# Side-chain preferences of a minibinder against a YgiT-type zinc finger

The target was a YgiT-type zinc finger domain protein from Paenibacillaceae. Its site combined strands and loops, bearing several aromatic and acidic side chains, with part of a helical region.

Target sequence: MKCIWCETEAAIEGVQDCYWVTPDGKNTVHIQDIPSVDCPNCYDKFVPEDTSQKIDDALYLNDISSLGTKFTYEQLLQAPRINMFKAKSE

Starting minibinder, 66 residues: DIEMIEEMIKTTKEMNMAVKRAQSKVRKRDASKKSEEMLIALNIIRQKLQELLYKLLKLLEIAENN

Predicted starting complex, target first:
Amino acid sequence: MKCIWCETEAAIEGVQDCYWVTPDGKNTVHIQDIPSVDCPNCYDKFVPEDTSQKIDDALYLNDISSLGTKFTYEQLLQAPRINMFKAKSE
Amino acid sequence: DIEMIEEMIKTTKEMNMAVKRAQSKVRKRDASKKSEEMLIALNIIRQKLQELLYKLLKLLEIAENN
Repeated sequence: MKCIWCETEAAIEGVQDCYWVTPDGKNTVHIQDIPSVDCPNCYDKFVPEDTSQKIDDALYLNDISSLGTKFTYEQLLQAPRINMFKAKSE
Repeated sequence: DIEMIEEMIKTTKEMNMAVKRAQSKVRKRDASKKSEEMLIALNIIRQKLQELLYKLLKLLEIAENN
């Protein structure tokens, strides 16, 4: 696959840890084992754009209160959605 | 202008390399709490540079396909 930094086609799948700012800008979390791309040419890593979007969406929409500030990518995605509607007609 | 977009991409890649060098220097100093906080901030900066690069690559695609 293509490296976004050096454009080689020899990049391979891997994982990495990243420090991620929550979408509201107020908190930093340590996300472990994020599906990522490793480049053997420039020795850099990057998170694919769709994976980055999944992280931002989950940080915004999921209830991560039980996960603390350090958790895996899989734990983040498996967290339950926040129930955004509390008021209900009976 | 395609040439201007390509120049911005090059600059973004150069900034990423500079941040990587800064991280290497901080790691070599010590394992203090201050050094750890600097490494976290530098890691966040590299994440932002990655996001910027994705936007510039999209802009280049639009310019090339108009």

The binder's first helix faced target Trp5, Glu7 and Asp44, while its second ran from target Tyr19 towards Ile4 and Glu49. All structures and outcomes were computational predictions, not measurements. Substitutions always refer to the binder, and each set was made on the best design so far.

## 1. N16H, N43D and Y54F

For N16H, N43D and Y54F, the predicted call was no real difference. Binder His16 kept the hydrogen bond to target Asp44, but binder Asp43 lost the one to the target's Tyr19 backbone. Binder Phe54 gave up hydrogen bonds to the backbone of target Val47 and Glu49, yet stayed against Ile4, Pro48 and Glu49 and reached Phe46. Ring packing may therefore have mattered more than the hydroxyl. The starting design was retained.

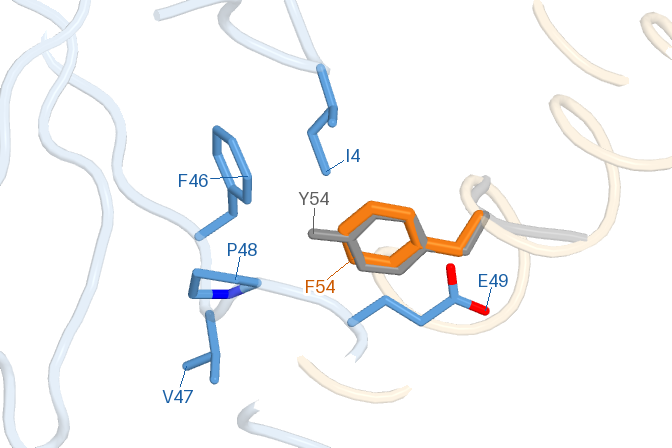
Y54F beside target Ile4 and Phe46 to Glu49, with the old side chain gray, the new one orange and target residues blue. The close-ups each come from a single predicted structure, whose polar contacts are dashed; the discussion ignores those that don't recur across predictions.

## 2. N16H and S35D

N16H with S35D left predicted binding about the same. Like asparagine, binder His16 lay against target Trp5 and hydrogen-bonded to Asp44, now also packing against it. Binder position 35, in the second helix, made no lasting target contact in either form. Neither substitution was kept.

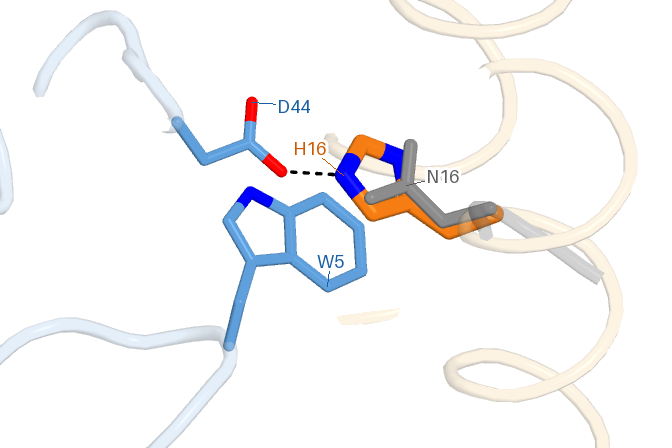
N16H with target Trp5 and Asp44.

## 3. N16W and Y54K

Against the best design so far, N16W with Y54K was predicted to give a poorer binder. The complex could not be modelled reliably, so the cause was uncertain. Tryptophan may have been too large for the space by target Trp5 and Asp44, while lysine lacked the flat ring that had covered target Ile4 and Pro48.

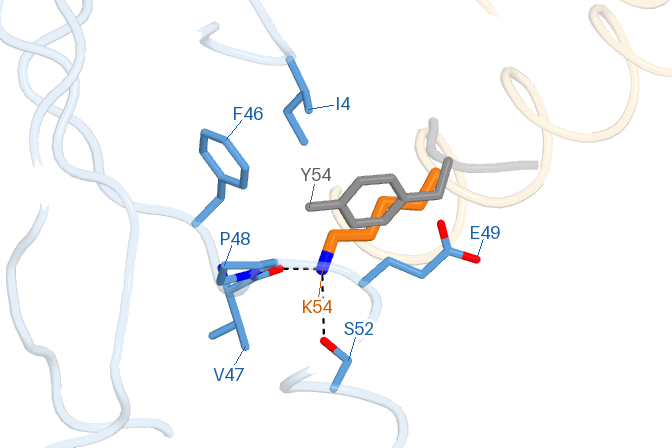
Y54K near target Ile4, Pro48, Glu49 and Ser52.

## 4. I40F, I44Y and L53I

This design combined I40F, I44Y and L53I, which tended to worsen predicted binding. Binder Ile40 and Ile44 had shared the target's strand residue Tyr19, and binder Leu53 had rested on target Ile4 and Trp5. No dependable arrangement emerged for the variant. As all three replacements were largely hydrophobic, shape was a plausible cause.

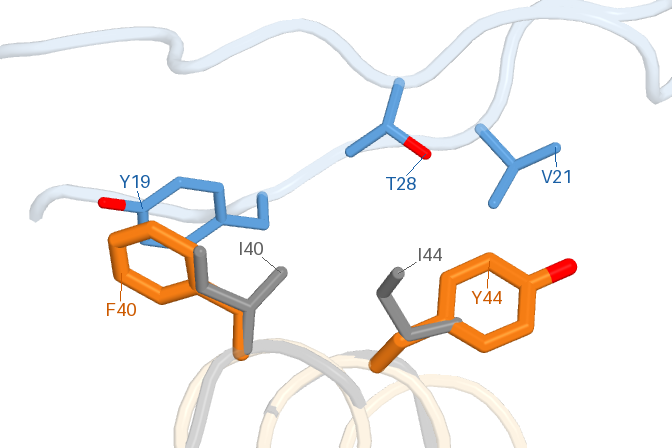
I44Y and I40F laid onto the earlier design's pose, with target Tyr19, Val21 and Thr28.

## 5. I40Y and L53F

For I40Y with L53F, the computed verdict was worse binding, and the binder's placement was uncertain. Aromatic rings replaced aliphatic side chains that had met target Tyr19 and the Ile4–Trp5 loop, respectively. Either ring might have crowded its partners.

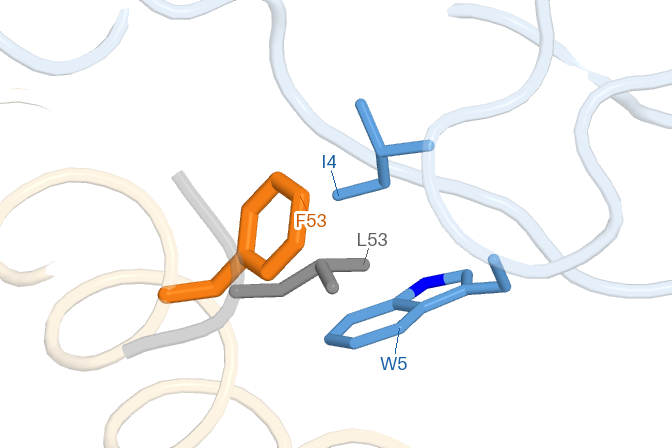
L53F beside target Ile4 and Trp5.

## 6. I40T and N43V

I40T and N43V made predicted binding weaker, with no well-defined complex. Both original residues had touched target Tyr19. Threonine offered it less nonpolar surface, and valine could not supply a side-chain hydrogen bond to its backbone. Design 1 had lost that bond without a net penalty, so its loss alone seemed an insufficient explanation.

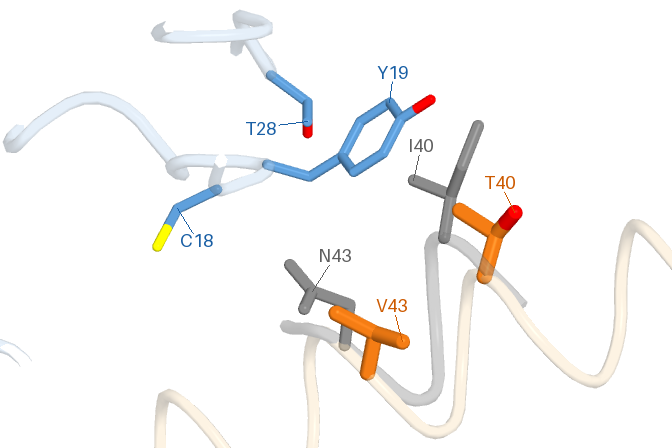
N43V and I40T with target Cys18, Tyr19 and Thr28.

## 7. I44M

Relative to the best design so far, I44M was predicted to leave a poorer binder. Binder Ile44 had nestled among the target's strand residues Tyr19, Val21 and Thr28, whereas the variant could not be placed with confidence. Methionine is also hydrophobic but longer and more flexible, which suggested that this patch preferred a compact, branched side chain.

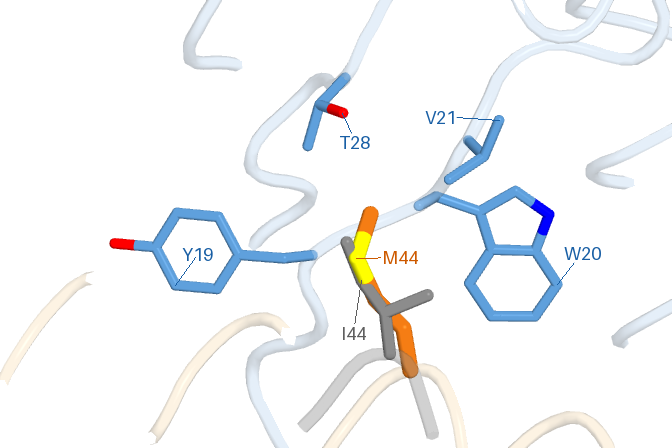
I44M among target Tyr19, Trp20, Val21 and Thr28.

## 8. K13N

Next came K13N, which greatly worsened predicted binding. From the first helix, binder Lys13 had lain along target Trp5, hydrogen-bonded to its backbone and formed a salt bridge with Glu7. The variant's contacts were unresolved, but a short, neutral asparagine probably lacked both the reach and the charge to engage this loop.

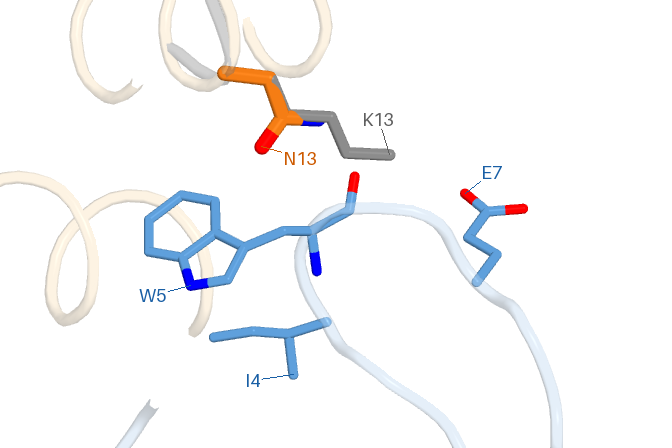
K13N laid onto the earlier design's pose, with target Ile4, Trp5 and Glu7.

## 9. K20E, I40F and Y54N

For K20E, I40F and Y54N, the predicted call was far worse, and no reliable complex was obtained. Glutamate put a negative charge where binder Lys20 had paired with target Asp44, phenylalanine added bulk by target Tyr19, and asparagine removed the ring beside target Pro48. Their contributions could not be separated.

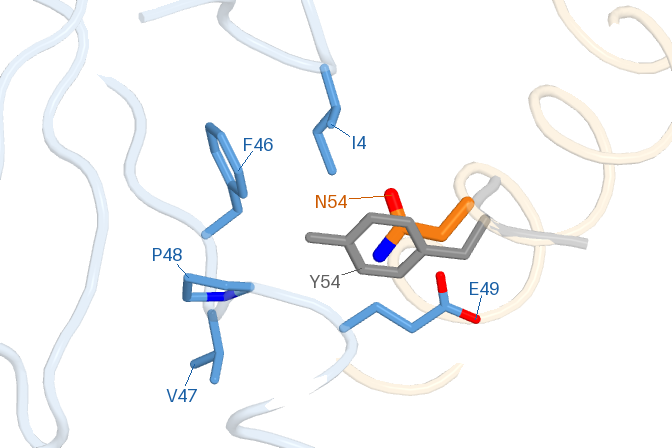
Y54N laid onto the earlier design's pose, with target Ile4 and Phe46 to Glu49.

## 10. I40S and Q47N

I40S with Q47N made modelled binding weaker and left the binding geometry in doubt. Both shortened side chains in the second helix, where Ile40 had met target Tyr19 and Gln47 had met target Cys18. A small, polar serine in particular would be expected to cover an aromatic ring poorly.

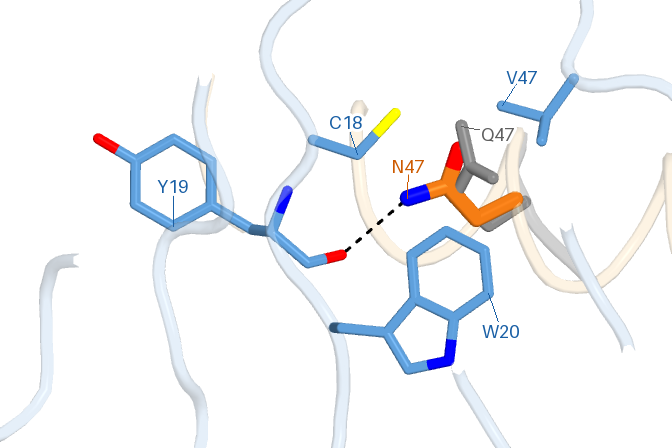
Q47N near target Cys18, Tyr19, Trp20 and Val47.

## 11. I40L, N43M and Y54V

Against the best design so far, I40L, N43M and Y54V were predicted to yield a poorer binder. The first two reshaped the surface facing target Tyr19, while valine was probably too small to span target Ile4, Pro48 and Glu49 as tyrosine had. The model was too uncertain to show new contacts.

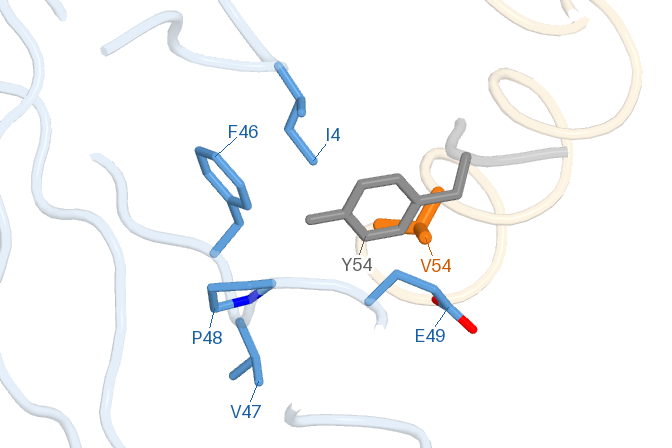
Y54V with target Ile4 and Phe46 to Glu49.

## 12. Q47N

Taken alone, Q47N tended to leave predicted binding unchanged. Binder Asn47 still touched target Cys18 and added a hydrogen bond to the Tyr19 backbone, with no evident benefit. This pointed to I40S as the likelier liability in design 10. The starting sequence remained the best design so far.

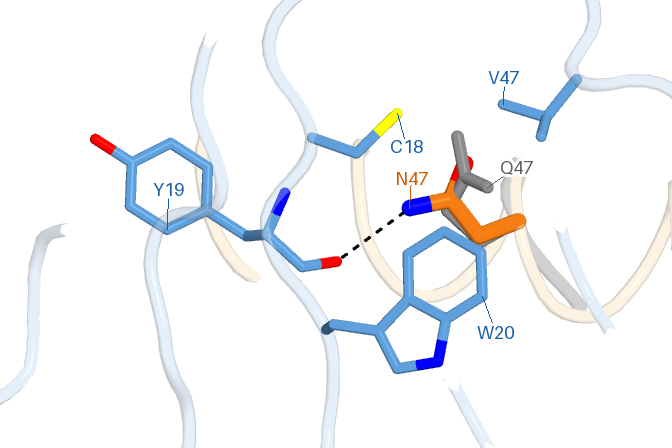
Q47N beside target Cys18, Tyr19, Trp20 and Val47.

## 13. Q47V

For Q47V, the computed verdict was better binding. Binder Val47 preserved the contact with target Cys18 and gained one with Trp20. Since the extra hydrogen bond from asparagine had not helped, this stretch of strand appeared to reward nonpolar packing instead. Q47V was carried forward.

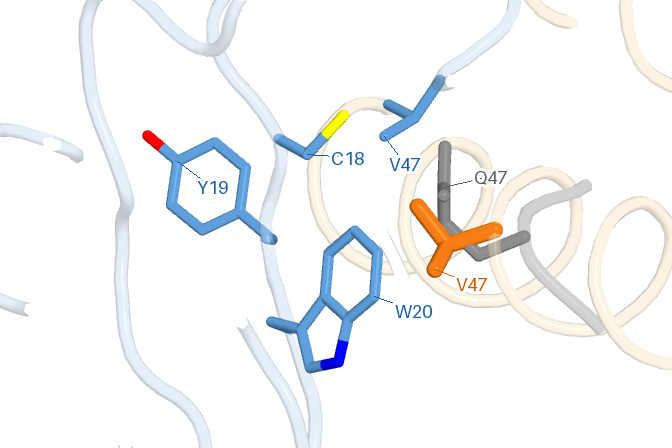
Q47V with target Cys18, Tyr19, Trp20 and Val47.

## 14. V47A, K48H and Y54R

V47A, K48H and Y54R made predicted binding much weaker than in design 13, and the binder found no convincing position. Alanine likely gave up packing against target Cys18 and Trp20, histidine replaced a lysine that had leaned on target Val21, and arginine displaced the aromatic ring by target Pro48. Any of these could have contributed.

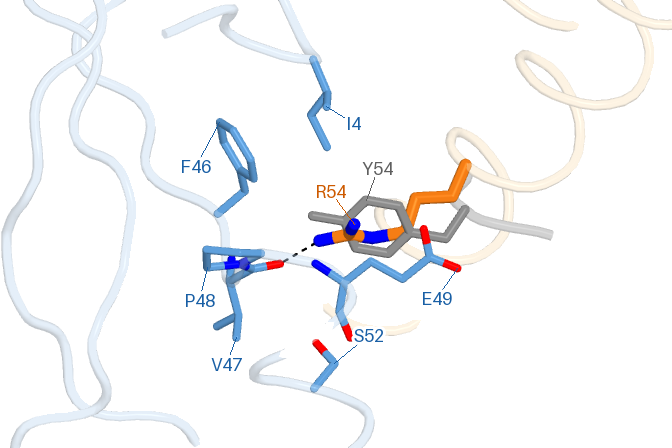
Y54R near target Ile4, Pro48, Glu49 and Ser52.

## 15. Q50I

Compared with the best design so far, Q50I was predicted to leave a poorer binder. Binder Ile50 still met target Trp5 and Phe46 but lost glutamine's packing and backbone hydrogen bond with target Val47. Elsewhere, binder Lys48 lost contact with target Val21, and binder Lys13 regained a hydrogen bond to the target's Trp5 backbone. Position 50 seemed to need a polar tip despite its aromatic surroundings.

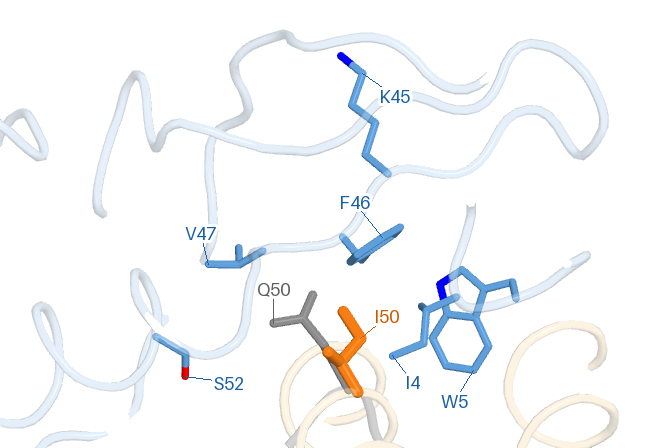
Q50I among target Trp5, Phe46 and Val47.

## 16. K13R, R46G and L53P

This design carried K13R, R46G and L53P, which sharply worsened predicted binding and gave no trustworthy complex. Arginine altered the partner of target Trp5 and Glu7, glycine removed a salt bridge to Asp44, and proline replaced the leucine against Ile4 and Trp5. Glycine and proline may also have destabilized the binder's second helix.

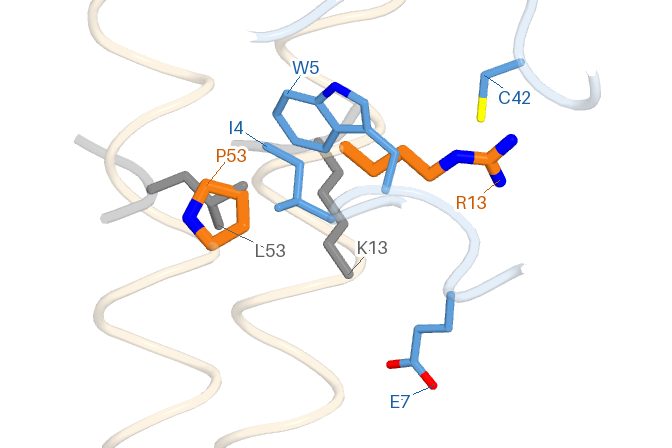
K13R and L53P with target Ile4, Trp5, Glu7 and Cys42.

## 17. N16T, K20Y and L49F

For N16T, K20Y and L49F, the predicted call was far worse. Binder Asn16 and Lys20 had held target Asp44 through a hydrogen bond and a salt bridge, while binder Leu49 had only grazed target Trp5. The new contacts could not be established, but weaker polar pairing or crowding by the new rings was plausible. Design 13 was retained.

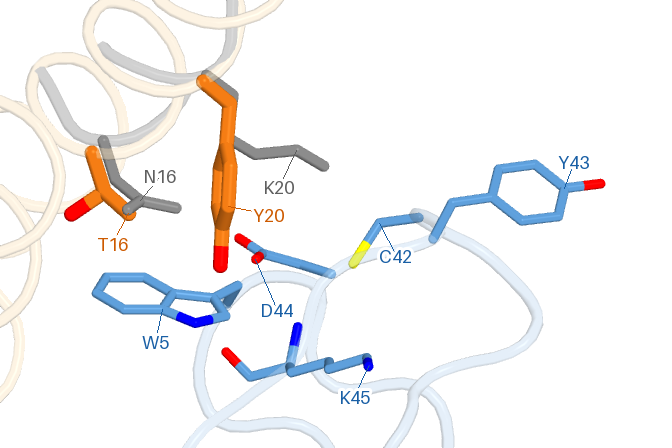
K20Y and N16T laid onto the earlier design's pose, with target Trp5 and Cys42 to Lys45.

## 18. R46K and E51K

R46K with E51K made predicted binding stronger. Binder Glu51 had sat near the like-charged Asp56 of a target helix, whereas Lys51 formed a salt bridge with it and lay against target Trp20. Binder Lys46 maintained its position's bridge to target Asp44, although binder Lys20 lost its own. The charge reversal was a plausible explanation but was not tested alone. Both substitutions were carried forward.

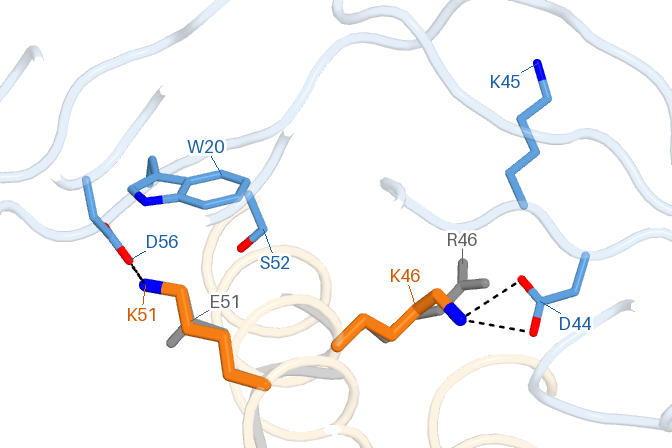
E51K and R46K with target Trp20, Asp44 and Asp56.

## 19. K20R, K25E and K48Y

Against the best design so far, K20R, K25E and K48Y were predicted to give a better binder. Binder Arg20 kept lysine's hydrogen bond to the target's Cys42 backbone and restored the Asp44 salt bridge, perhaps because its broad guanidinium group could serve both. Binder Tyr48 rested on target Val21, which lysine had only brushed in design 18. Binder position 25 made no persistent target contact before or after. All three were kept, their separate effects unknown.

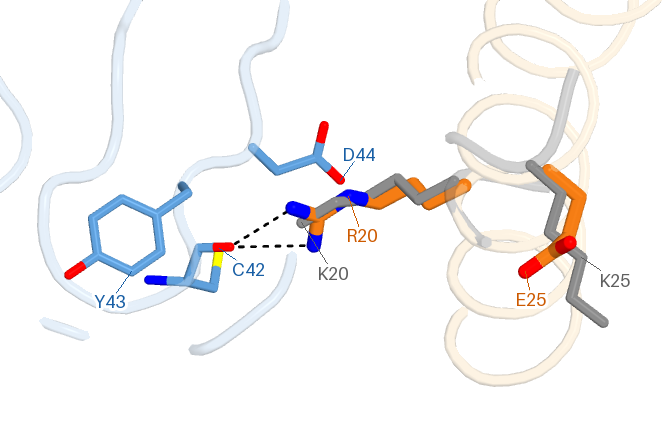
K20R and K25E, with target Cys42, Tyr43 and Asp44.

## The preferred interface

Design 19 was the best overall, with a confidently modelled interface and far better predicted binding than the start. It carried K20R, K25E, R46K, Q47V, K48Y and E51K.

Final sequence: DIEMIEEMIKTTKEMNMAVRRAQSEVRKRDASKKSEEMLIALNIIKVYLQKLLYKLLKLLEIAENN

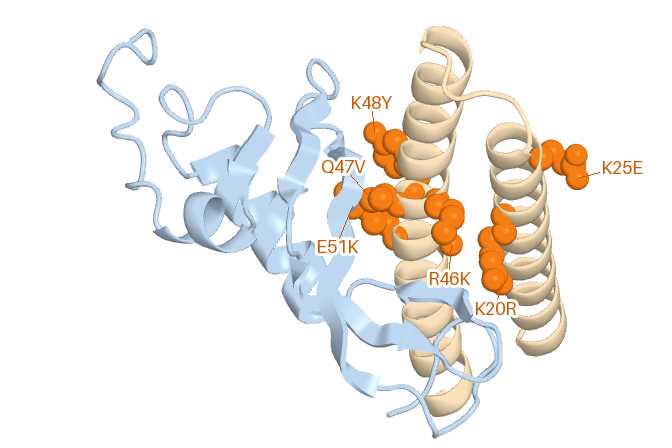
The final complex, with the target pale blue, the binder pale orange and side chains that differ from the start as orange spheres.

The predictions favored positive binder side chains opposite the target's acids: Lys13 at Glu7, Arg20 and Lys46 at Asp44, and Lys51 at Asp56. Along the target strand from Cys18 to Val21, they favored compact, branched hydrophobic residues at binder positions 40, 44 and 47, and accommodated tyrosine at 48. Around target Ile4, Trp5 and Pro48, they preferred binder Leu53, an aromatic ring at 54, and Gln50 to hydrogen-bond to the target backbone. Binder position 16 accepted asparagine or histidine, and the hydrogen bond from binder Asn43 appeared dispensable.

The predictions argued most directly against asparagine at binder position 13, methionine at 44 and isoleucine at 50. Combined substitutions suggested, less certainly, avoiding acids opposite target acids, aromatic or small polar residues at 40, nonaromatic residues at 54, and glycine or proline within the second helix.